# Mutating a minibinder against an OmpH family protein

The target is an OmpH family outer membrane protein from Bacteroidota.

Target sequence: MTNRTMKNLLLTLVLMTSAAPAFTQAKLGHIDRQALMLTLPERKDAEAKMQAFAKTLDDRLKAMGAEYQQKVTDAQAKEATMTNTEKEMAVREIADLEKRISEAQEKAQEDLAKQEEELLRPMVEKTNKAIRDVASENGFTYIFDISTGLVLYHERGEDILPKVKAKLGIQ

Starting binder: MDKKKRREELRKQLQEALDEFLKDFEEQMEKNIEIYLKFGDDGGIFDLFDDDGERMMERILAGSWRLPLNSPPREALRKLLFGDD

Backbone model:
């Protein structure tokens, strides 16, 4: 092997090895999304709407409970003078009201979950956009939500909450 | 036991069944609905991801409670009206 061929081989190896360290390194950030959501100015309005909706359901179901109590108490008070037809109607009315109460409670739970999701959705969308904008502007490849407890260690990572709050104009 | 004494026992059973039904109803109302009326005291709907996780679990588990399909007041009332079978 000539010295010139050996020099060219060594130079080629150096160039190839110097190129390897150039491969990307992920920039990782984290944010407590629950803490961010609590800072949003829309939070109080969403809570007030949720409370008003829950109050409406609470009042309706309490009225149904009061009606049930009244029908049972009335049947008990009148049982000695009731005809067999009246007795059958009383039991049926109580059974129908029990069914309606059960259905109304199930519906209320569904409606509460739906209302909560509808009130949260625009806030989630707004904060997700702000997180994405901060990540893009600062070269982050991943932003982890630490409010779920699935991220076991993050103290050496970058907390982007201050940047996201600044993006949203929140102090 | 004579007929009058049995009837008084059945009336007592109906009242006890009604009281238990209404207690269970109030407890389900408190767990499932009235928790939302306390927003602002405990951080509102955004406490779902609290470090304790307890508030979120209470809401998930509360969705599993229903009124009994075979309500004791209806059964107790039937016994009072028609007698034991």
């Amino acid at each position: 092997m000539t010295n010139r061929t050996m020099k060219n081989l060594l130079l080629t190896l150096v160039l190839m090895t110097s190129a390897a360290p150039a491969f990307t390194q992920a920039k990782l950030g984290h944010i407590d999304r629950q803490a961010l959501m609590l800072t949003l100015p829309e939070r109080k309005d969403a809570e007030a709407k949720m409370q008003a909706f829950a109050k409406t359901l609470d009042d309706r179901l309490k009225a149904m409970g009061a009606e049930y109590q009244q029908k049972v108490t009335d049947a008990q008070a009148k049982e000695a003078t009731m005809t067999n037809t009246e007795k059958e109607m009383a039991v049926r009315e109580i059974a129908d009201l029990e069914k309606r109460i059960s259905e109304a409670q199930e519906k209320a739970q569904e409606d509460l979950a739906k209302q909560e999701e509808e009130l949260l959705r625009p806030m989630v969308e707004k904060t997700n956009k702000a997180i994405r904008d901060v990540a893009s502007e600062n070269g982050f490849t991943y932003i982890f939500d630490i409010s779920t407890g699935l991220v076991l260690y993050h103290e050496r990572g970058e907390d982007i909450l201050p940047k996201v709050k600044a993006k949203l104009g929140i102090q | 036991m004579d007929k009058k004494k049995r009837r008084e026992e059945l009336r007592k059973q109906l009242q006890e069944a009604l009281d238990e039904f209404l207690k269970d109803f109030e407890e389900q109302m408190e767990k499932n609905i009235e928790i939302y009326l306390k927003f602002g005291d405990d951080g509102g709907i955004f406490d779902l991801f609290d470090d304790d996780g307890e508030r979120m679990m209470e809401r998930i588990l509360a969705g599993s409670w229903r009124l009994p399909l075979n309500s004791p007041p209806r059964e107790a009332l039937r016994k009072l009206l028609f007698g034991d079978d």

All structures and outcomes here are computed predictions, untested by experiment.

## Around the central loops

Problem: In the starting parent sequence, binder loop residue L67 rests on target S102, and L80 in helix 3 on target Q76 and E79. Predict the consequence of L67F with L80W for target engagement.

Solution: Probably little change, so the parent sequence stays. F67 reaches target Y68, E98 and I101, and W80 hydrogen-bonds to Q76's backbone. Binder R11 loses its salt bridge to target E79, perhaps offsetting these gains.

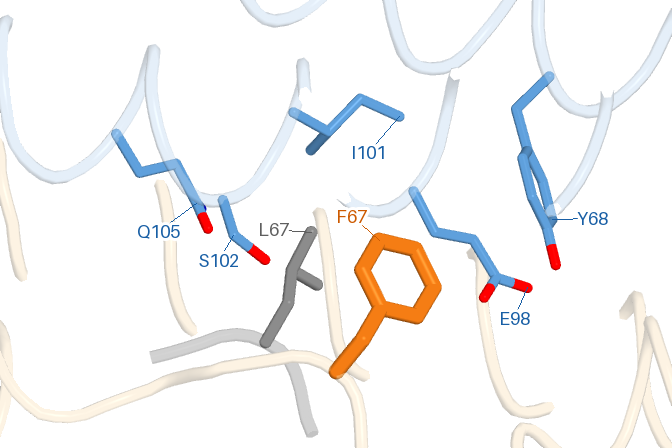
L67F beside target Y68, E98 and I101, with the old side chain gray, the new one orange and target residues blue. In every panel, a dashed line is a polar contact in that particular model; only those that persist from model to model count as bonds in the text.

Problem: In helix 1, L22 touches target Q69 and G40 grazes E47. L67 touches target S102, and P73 in helix 3 touches Y68. Does the L22M/G40F/L67F/P73I mutant gain or lose predicted affinity?

Solution: It gains, becoming the parent sequence. M22 adds target G65, I73 adds V72, and F40 settles against M50, Q51, A54 and L112. F67 packs as in the previous mutant and hydrogen-bonds through its backbone to target Q105. Broader nonpolar packing probably helps, though no mutation is isolated.

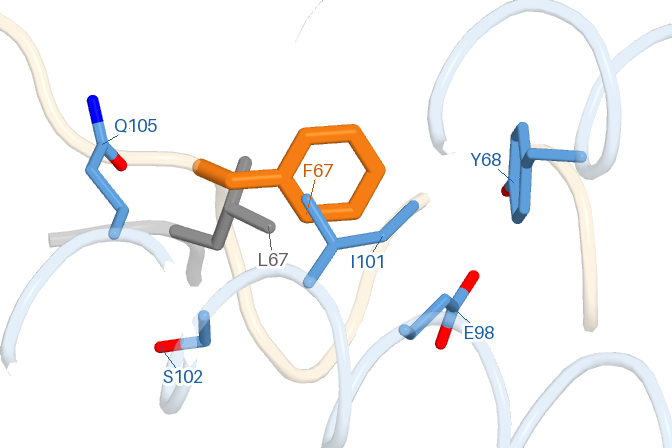
L67F near target Y68, E98, I101 and Q105.

Problem: Loop residue D42 grazes target E47, I45 contacts A46, E116 and L120, and F67 contacts Y68, E98 and I101. M57 in helix 2 lies on target L112, A113 and E116. What happens to predicted binding with D42K/I45K/M57N/F67W?

Solution: It likely goes down. W67 keeps the ring's packing partners, but K42, K45 and N57 make no lasting contact. Polar replacements seem unsuited to the patch around target L112 and L120.

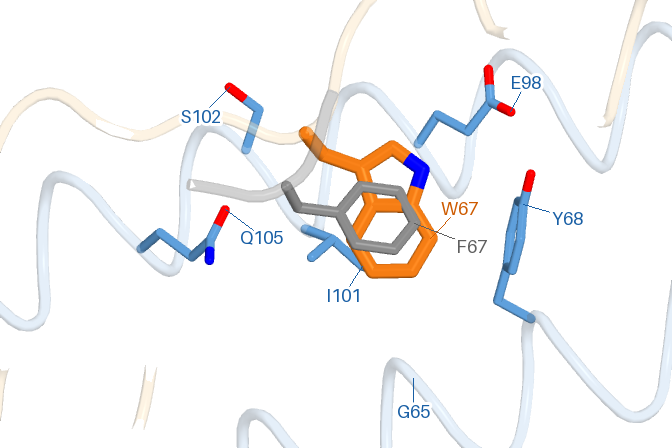
F67W among target Y68, E98, I101 and S102.

## Helix 1 and its neighbours

Problem: In helix 1, M29 packs against target L61, and I33 against A54 and D58. Is complex formation predicted to be favoured or disfavoured by M29K/I33H?

Solution: Strongly disfavoured. K29 lies near the like-charged target K62, H33 disengages, and binder E30 loses its salt bridge to K62. Repulsion and lost packing are plausible causes.

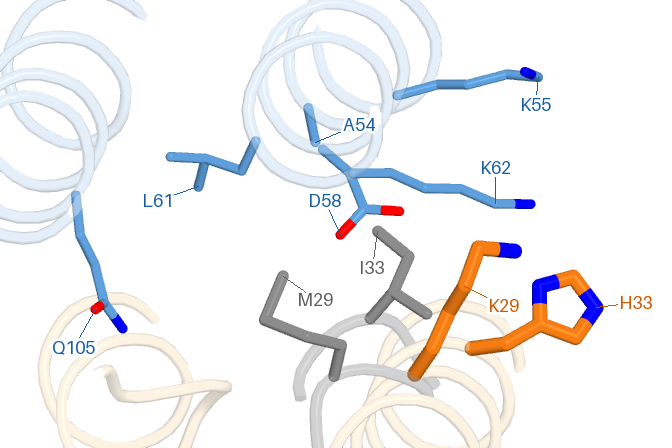
M29K and I33H near target A54, D58, L61 and K62.

Problem: F39 in helix 1 now only brushes target E116, and loop residue L48 brushes L120. Predict the consequence of F39H/L48K for engagement.

Solution: Probably stronger engagement, and this mutant becomes the parent sequence. H39 hydrogen-bonds to target E116, while K48 has no steady partner. Both mutations replace underused hydrophobic side chains with polar ones, which may suit the edge of the interface.

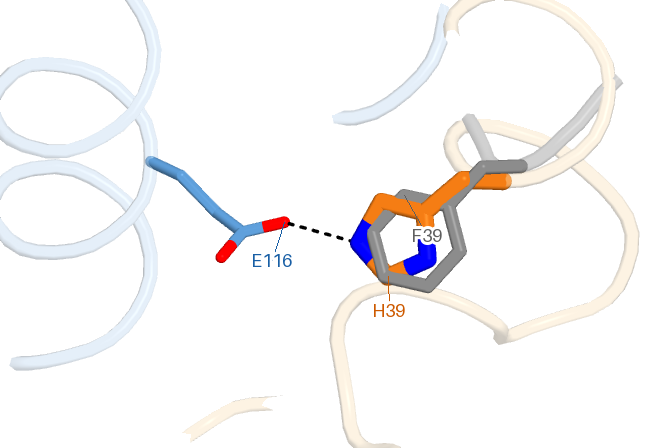
F39H beside target E116.

Problem: L18 in helix 1 touches target Q69 and V72, and L61 in helix 2 touches Q109 and A113. Loop residue D41 sits near the like-charged target E47, and I45 contacts E47, E116 and L120. Does L18H/D41G/I45S/L61V gain or lose predicted affinity?

Solution: It loses. H18 hydrogen-bonds to target Q76 and S45 to E116, while G41 removes a repulsive charge. However, S45 leaves target L120 and V61 leaves A113, suggesting that the polar gains cannot replace that packing.

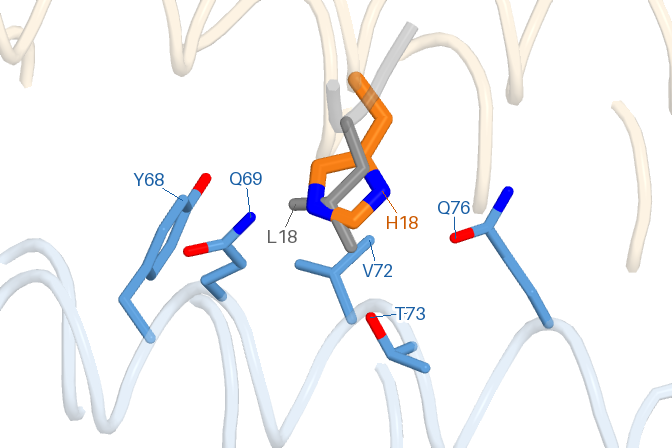
L18H near target V72, T73 and Q76.

Problem: F40 covers target M50, Q51, A54, L112 and E116. Loop residue F46 contacts target M37, R43, L120 and M123, and R55 forms a salt bridge with E116. F82 in helix 3 touches target K87 and E88. What happens to predicted binding with F40M/F46P/R55K/F82Y?

Solution: It likely falls. M40 shifts toward target E47, P46 abandons M37 and M123, and K55 disengages, although Y82 hydrogen-bonds to E88's backbone. Losing the rings at 40 and 46 probably leaves nonpolar surface uncovered.

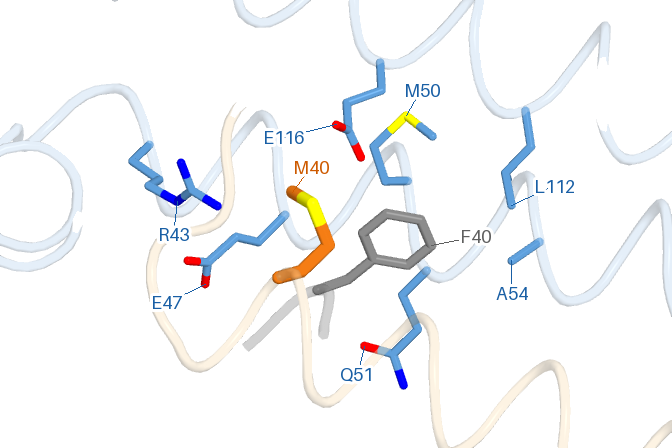
F40M near target E47, M50, A54 and L112.

Problem: R7 in helix 1 forms a salt bridge with target E79, and loop residue P68 skims E98. Is complex formation predicted to be favoured or disfavoured by R7V/P68N?

Solution: Strongly disfavoured. V7 scarcely reaches target E79, and N68 has no steady partner. The lost charge pair may matter, as may the loss of proline's rigidity.

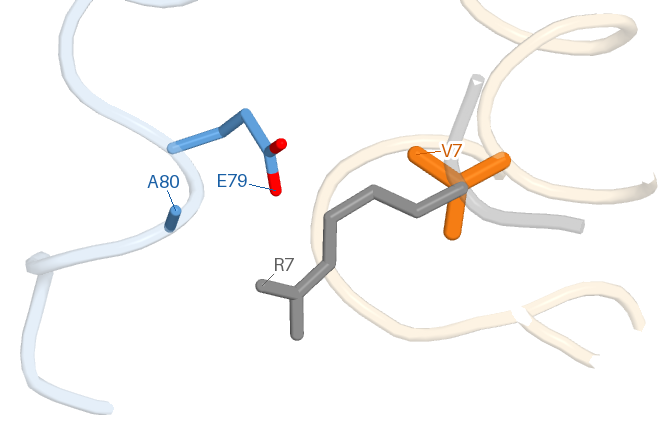
R7V near target E79 and A80.

Problem: In helix 1, R11 bonds to target Q76 and E79, L18 touches Q69 and V72, and F40 spans M50 to L112. L80 lies on target Q76 and E79. Predict the consequence of R11V/L18F/F40L/L80V for engagement.

Solution: Probably much weaker engagement. V11 cannot form the salt bridge, F18 trades target V72 for Y68, L40 moves to E47, and V80 hardly makes contact. The cost may be shared among these sites.

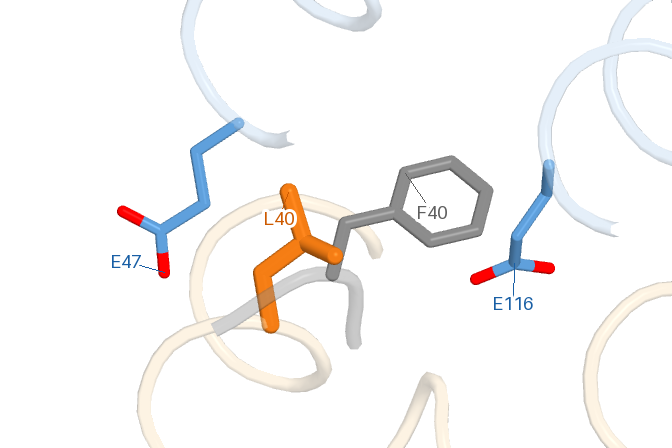
F40L near target E47 and E116, with the old binder laid onto the new pose.

## The loops and flanking helices

Problem: Loop residue I45 packs against target E47, E116 and L120, and P68 skims E98. Does I45R/P68R gain or lose predicted affinity?

Solution: It loses heavily, and the binder shifts position. R45 pairs with target E116 but leaves L120, and R68 finds no partner. A salt bridge seems a poor trade for packing here, though removing P68 could also be responsible.

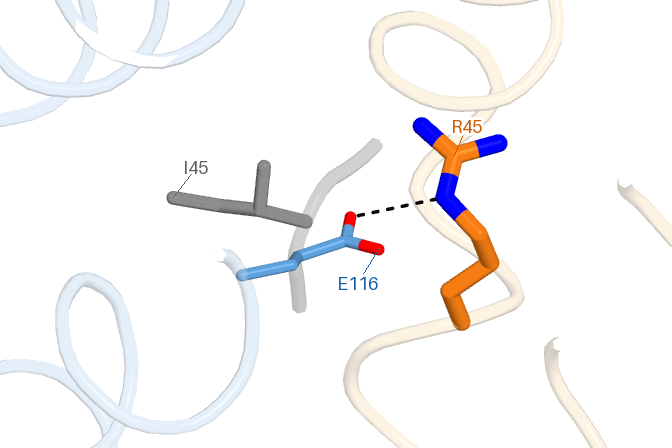
I45R beside target E116, with the old binder laid onto the new pose.

Problem: L37 in helix 1 touches target Q51 and K55, L61 touches Q109 and A113, and F67 touches E98 and I101. R74 in helix 3 pairs with target E98. What happens to predicted binding with L37W/L61Q/F67Y/R74Y?

Solution: It likely drops sharply. W37 retains only target Q51, Q61 grazes Q109, and Y67 disengages. Y74 lies on target V91 and A95, which apparently cannot offset the lost packing and salt bridge.

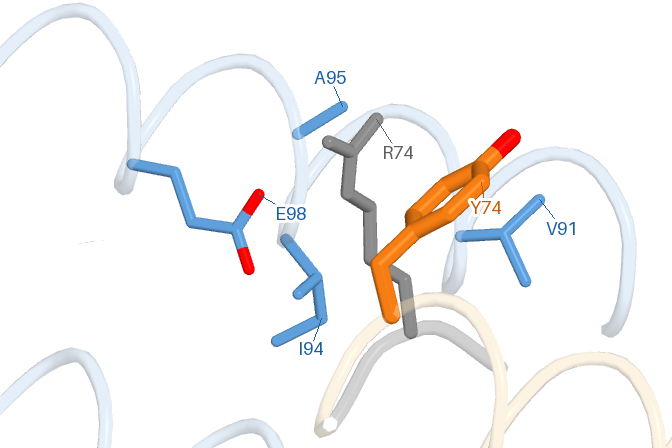
R74Y near target V91, A95 and E98.

Problem: I33 rests on target A54 and D58, and loop residue L69 on S102. Is complex formation predicted to be favoured or disfavoured by I33T/L69P?

Solution: Strongly disfavoured. T33 only skims target D58, and P69 loses contact. Threonine may be too small and polar to cover target A54, and proline may distort the loop.

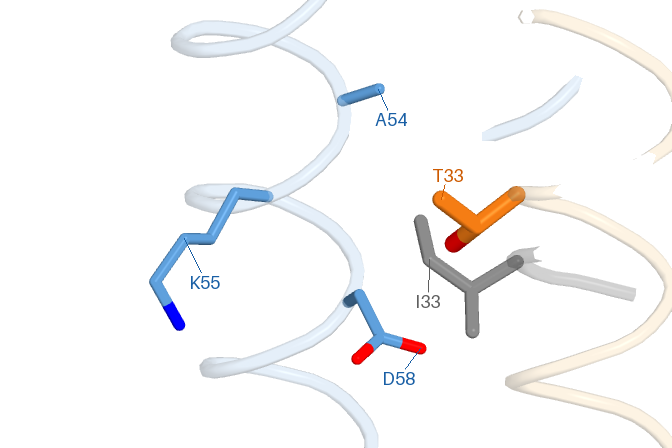
I33T near target A54, K55 and D58.

Problem: In helix 1, Q15 grazes target Q76 and H39 bonds to E116. I45 contacts target E47, E116 and L120, and F67 contacts E98 and I101. Predict the consequence of Q15N/H39N/I45R/F67M for engagement.

Solution: Probably much weaker engagement, with the binder repositioned. N15 and N39 hydrogen-bond to target Q76 and E116 respectively, but R45 hardly touches E116 and M67 keeps only E98. Leaving target L120 and I101 is a plausible cause.

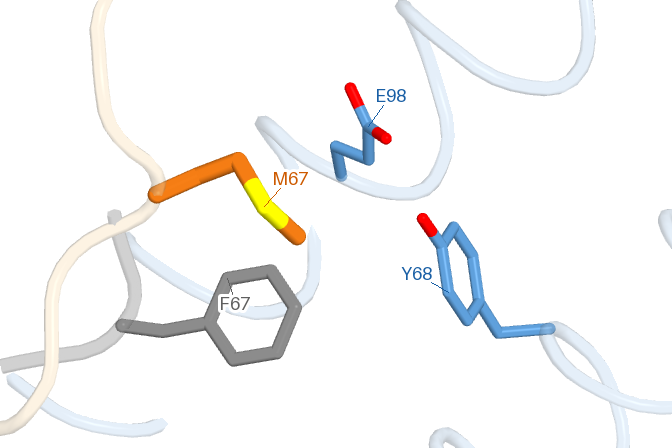
F67M near target Y68 and E98, with the old binder laid onto the new pose.

## Helix 3 and sites beyond it

Problem: G63 in helix 2 has no steady partner, and I73 in helix 3 touches target Y68 and V72. Does G63D/I73V gain or lose predicted affinity?

Solution: It loses. V73 keeps the same partners and D63 makes no contact, so the contacts at these positions do not explain the result.

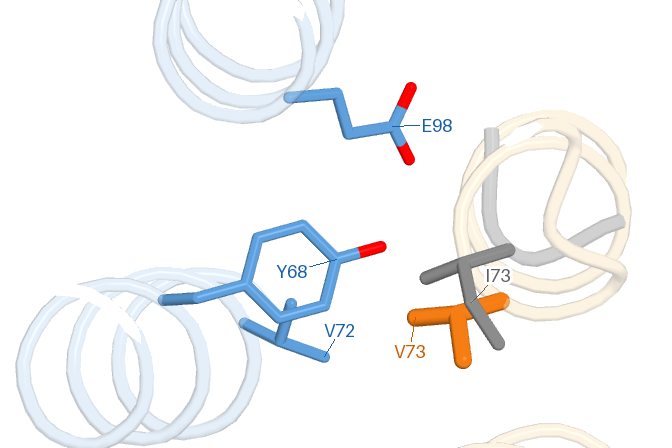
I73V beside target Y68 and V72.

Problem: I33 touches target A54 and D58, I45 touches E47, E116 and L120, and F67 touches E98 and I101. R78 in helix 3 brushes target V91. What happens to predicted binding with I33Y/I45T/F67L/R78A?

Solution: It likely falls steeply. Y33 keeps only target A54, T45 and L67 drift to glancing contacts, and A78 has none. Poorer fit at several hydrophobic positions probably adds up.

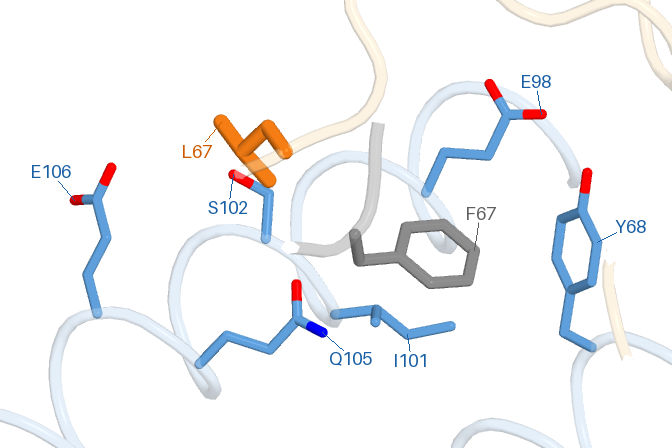
F67L near target E98, I101, S102 and Q105.

Problem: F21 in helix 1 lies on target Y68, and R55 pairs with E116. In helix 3, I73 touches target Y68 and V72, and L81 touches E79 and K87. Is complex formation predicted to be favoured or disfavoured by F21Q/R55L/I73L/L81Y?

Solution: Strongly disfavoured. Y81 additionally reaches target A75, M82, A90 and V91, Q21 hydrogen-bonds to Y68, and L73 keeps its partners, but L55 disengages. Losing the salt bridge and the F21 ring may outweigh the new contacts.

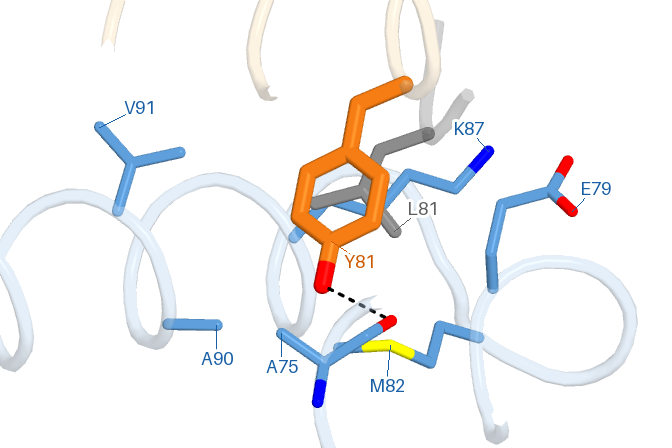
L81Y among target A75, E79, M82, K87, A90 and V91.

## What the target wants

The best design carries L22M, F39H, G40F, L48K, L67F and P73I, and is predicted to bind far better than the starting binder.

Final sequence: MDKKKRREELRKQLQEALDEFMKDFEEQMEKNIEIYLKHFDDGGIFDKFDDDGERMMERILAGSWRFPLNSPIREALRKLLFGDD

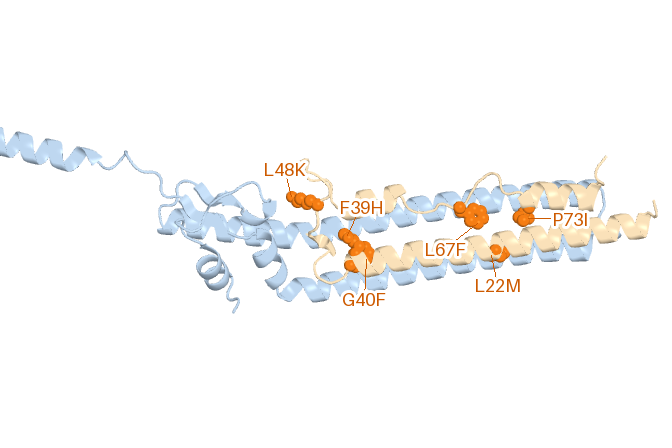
The final complex, with the target pale blue, the binder pale orange and mutated side chains as orange spheres.

The predictions favour hydrophobic side chains along the target's helices: binder F21 and I73 against target Y68, I33 against A54, F40 across M50 and L112, I45 and F46 around L120, and F67 against I101. Around these, they favour arginines at binder positions 7, 11, 55 and 74, facing target E79, E116 and E98, and a hydrogen-bond donor at 39.

They disfavour trading nonpolar packing for polar contacts, placing positive charge near target K62, and replacing binder P68. Because every mutant combines mutations, these preferences remain inferences.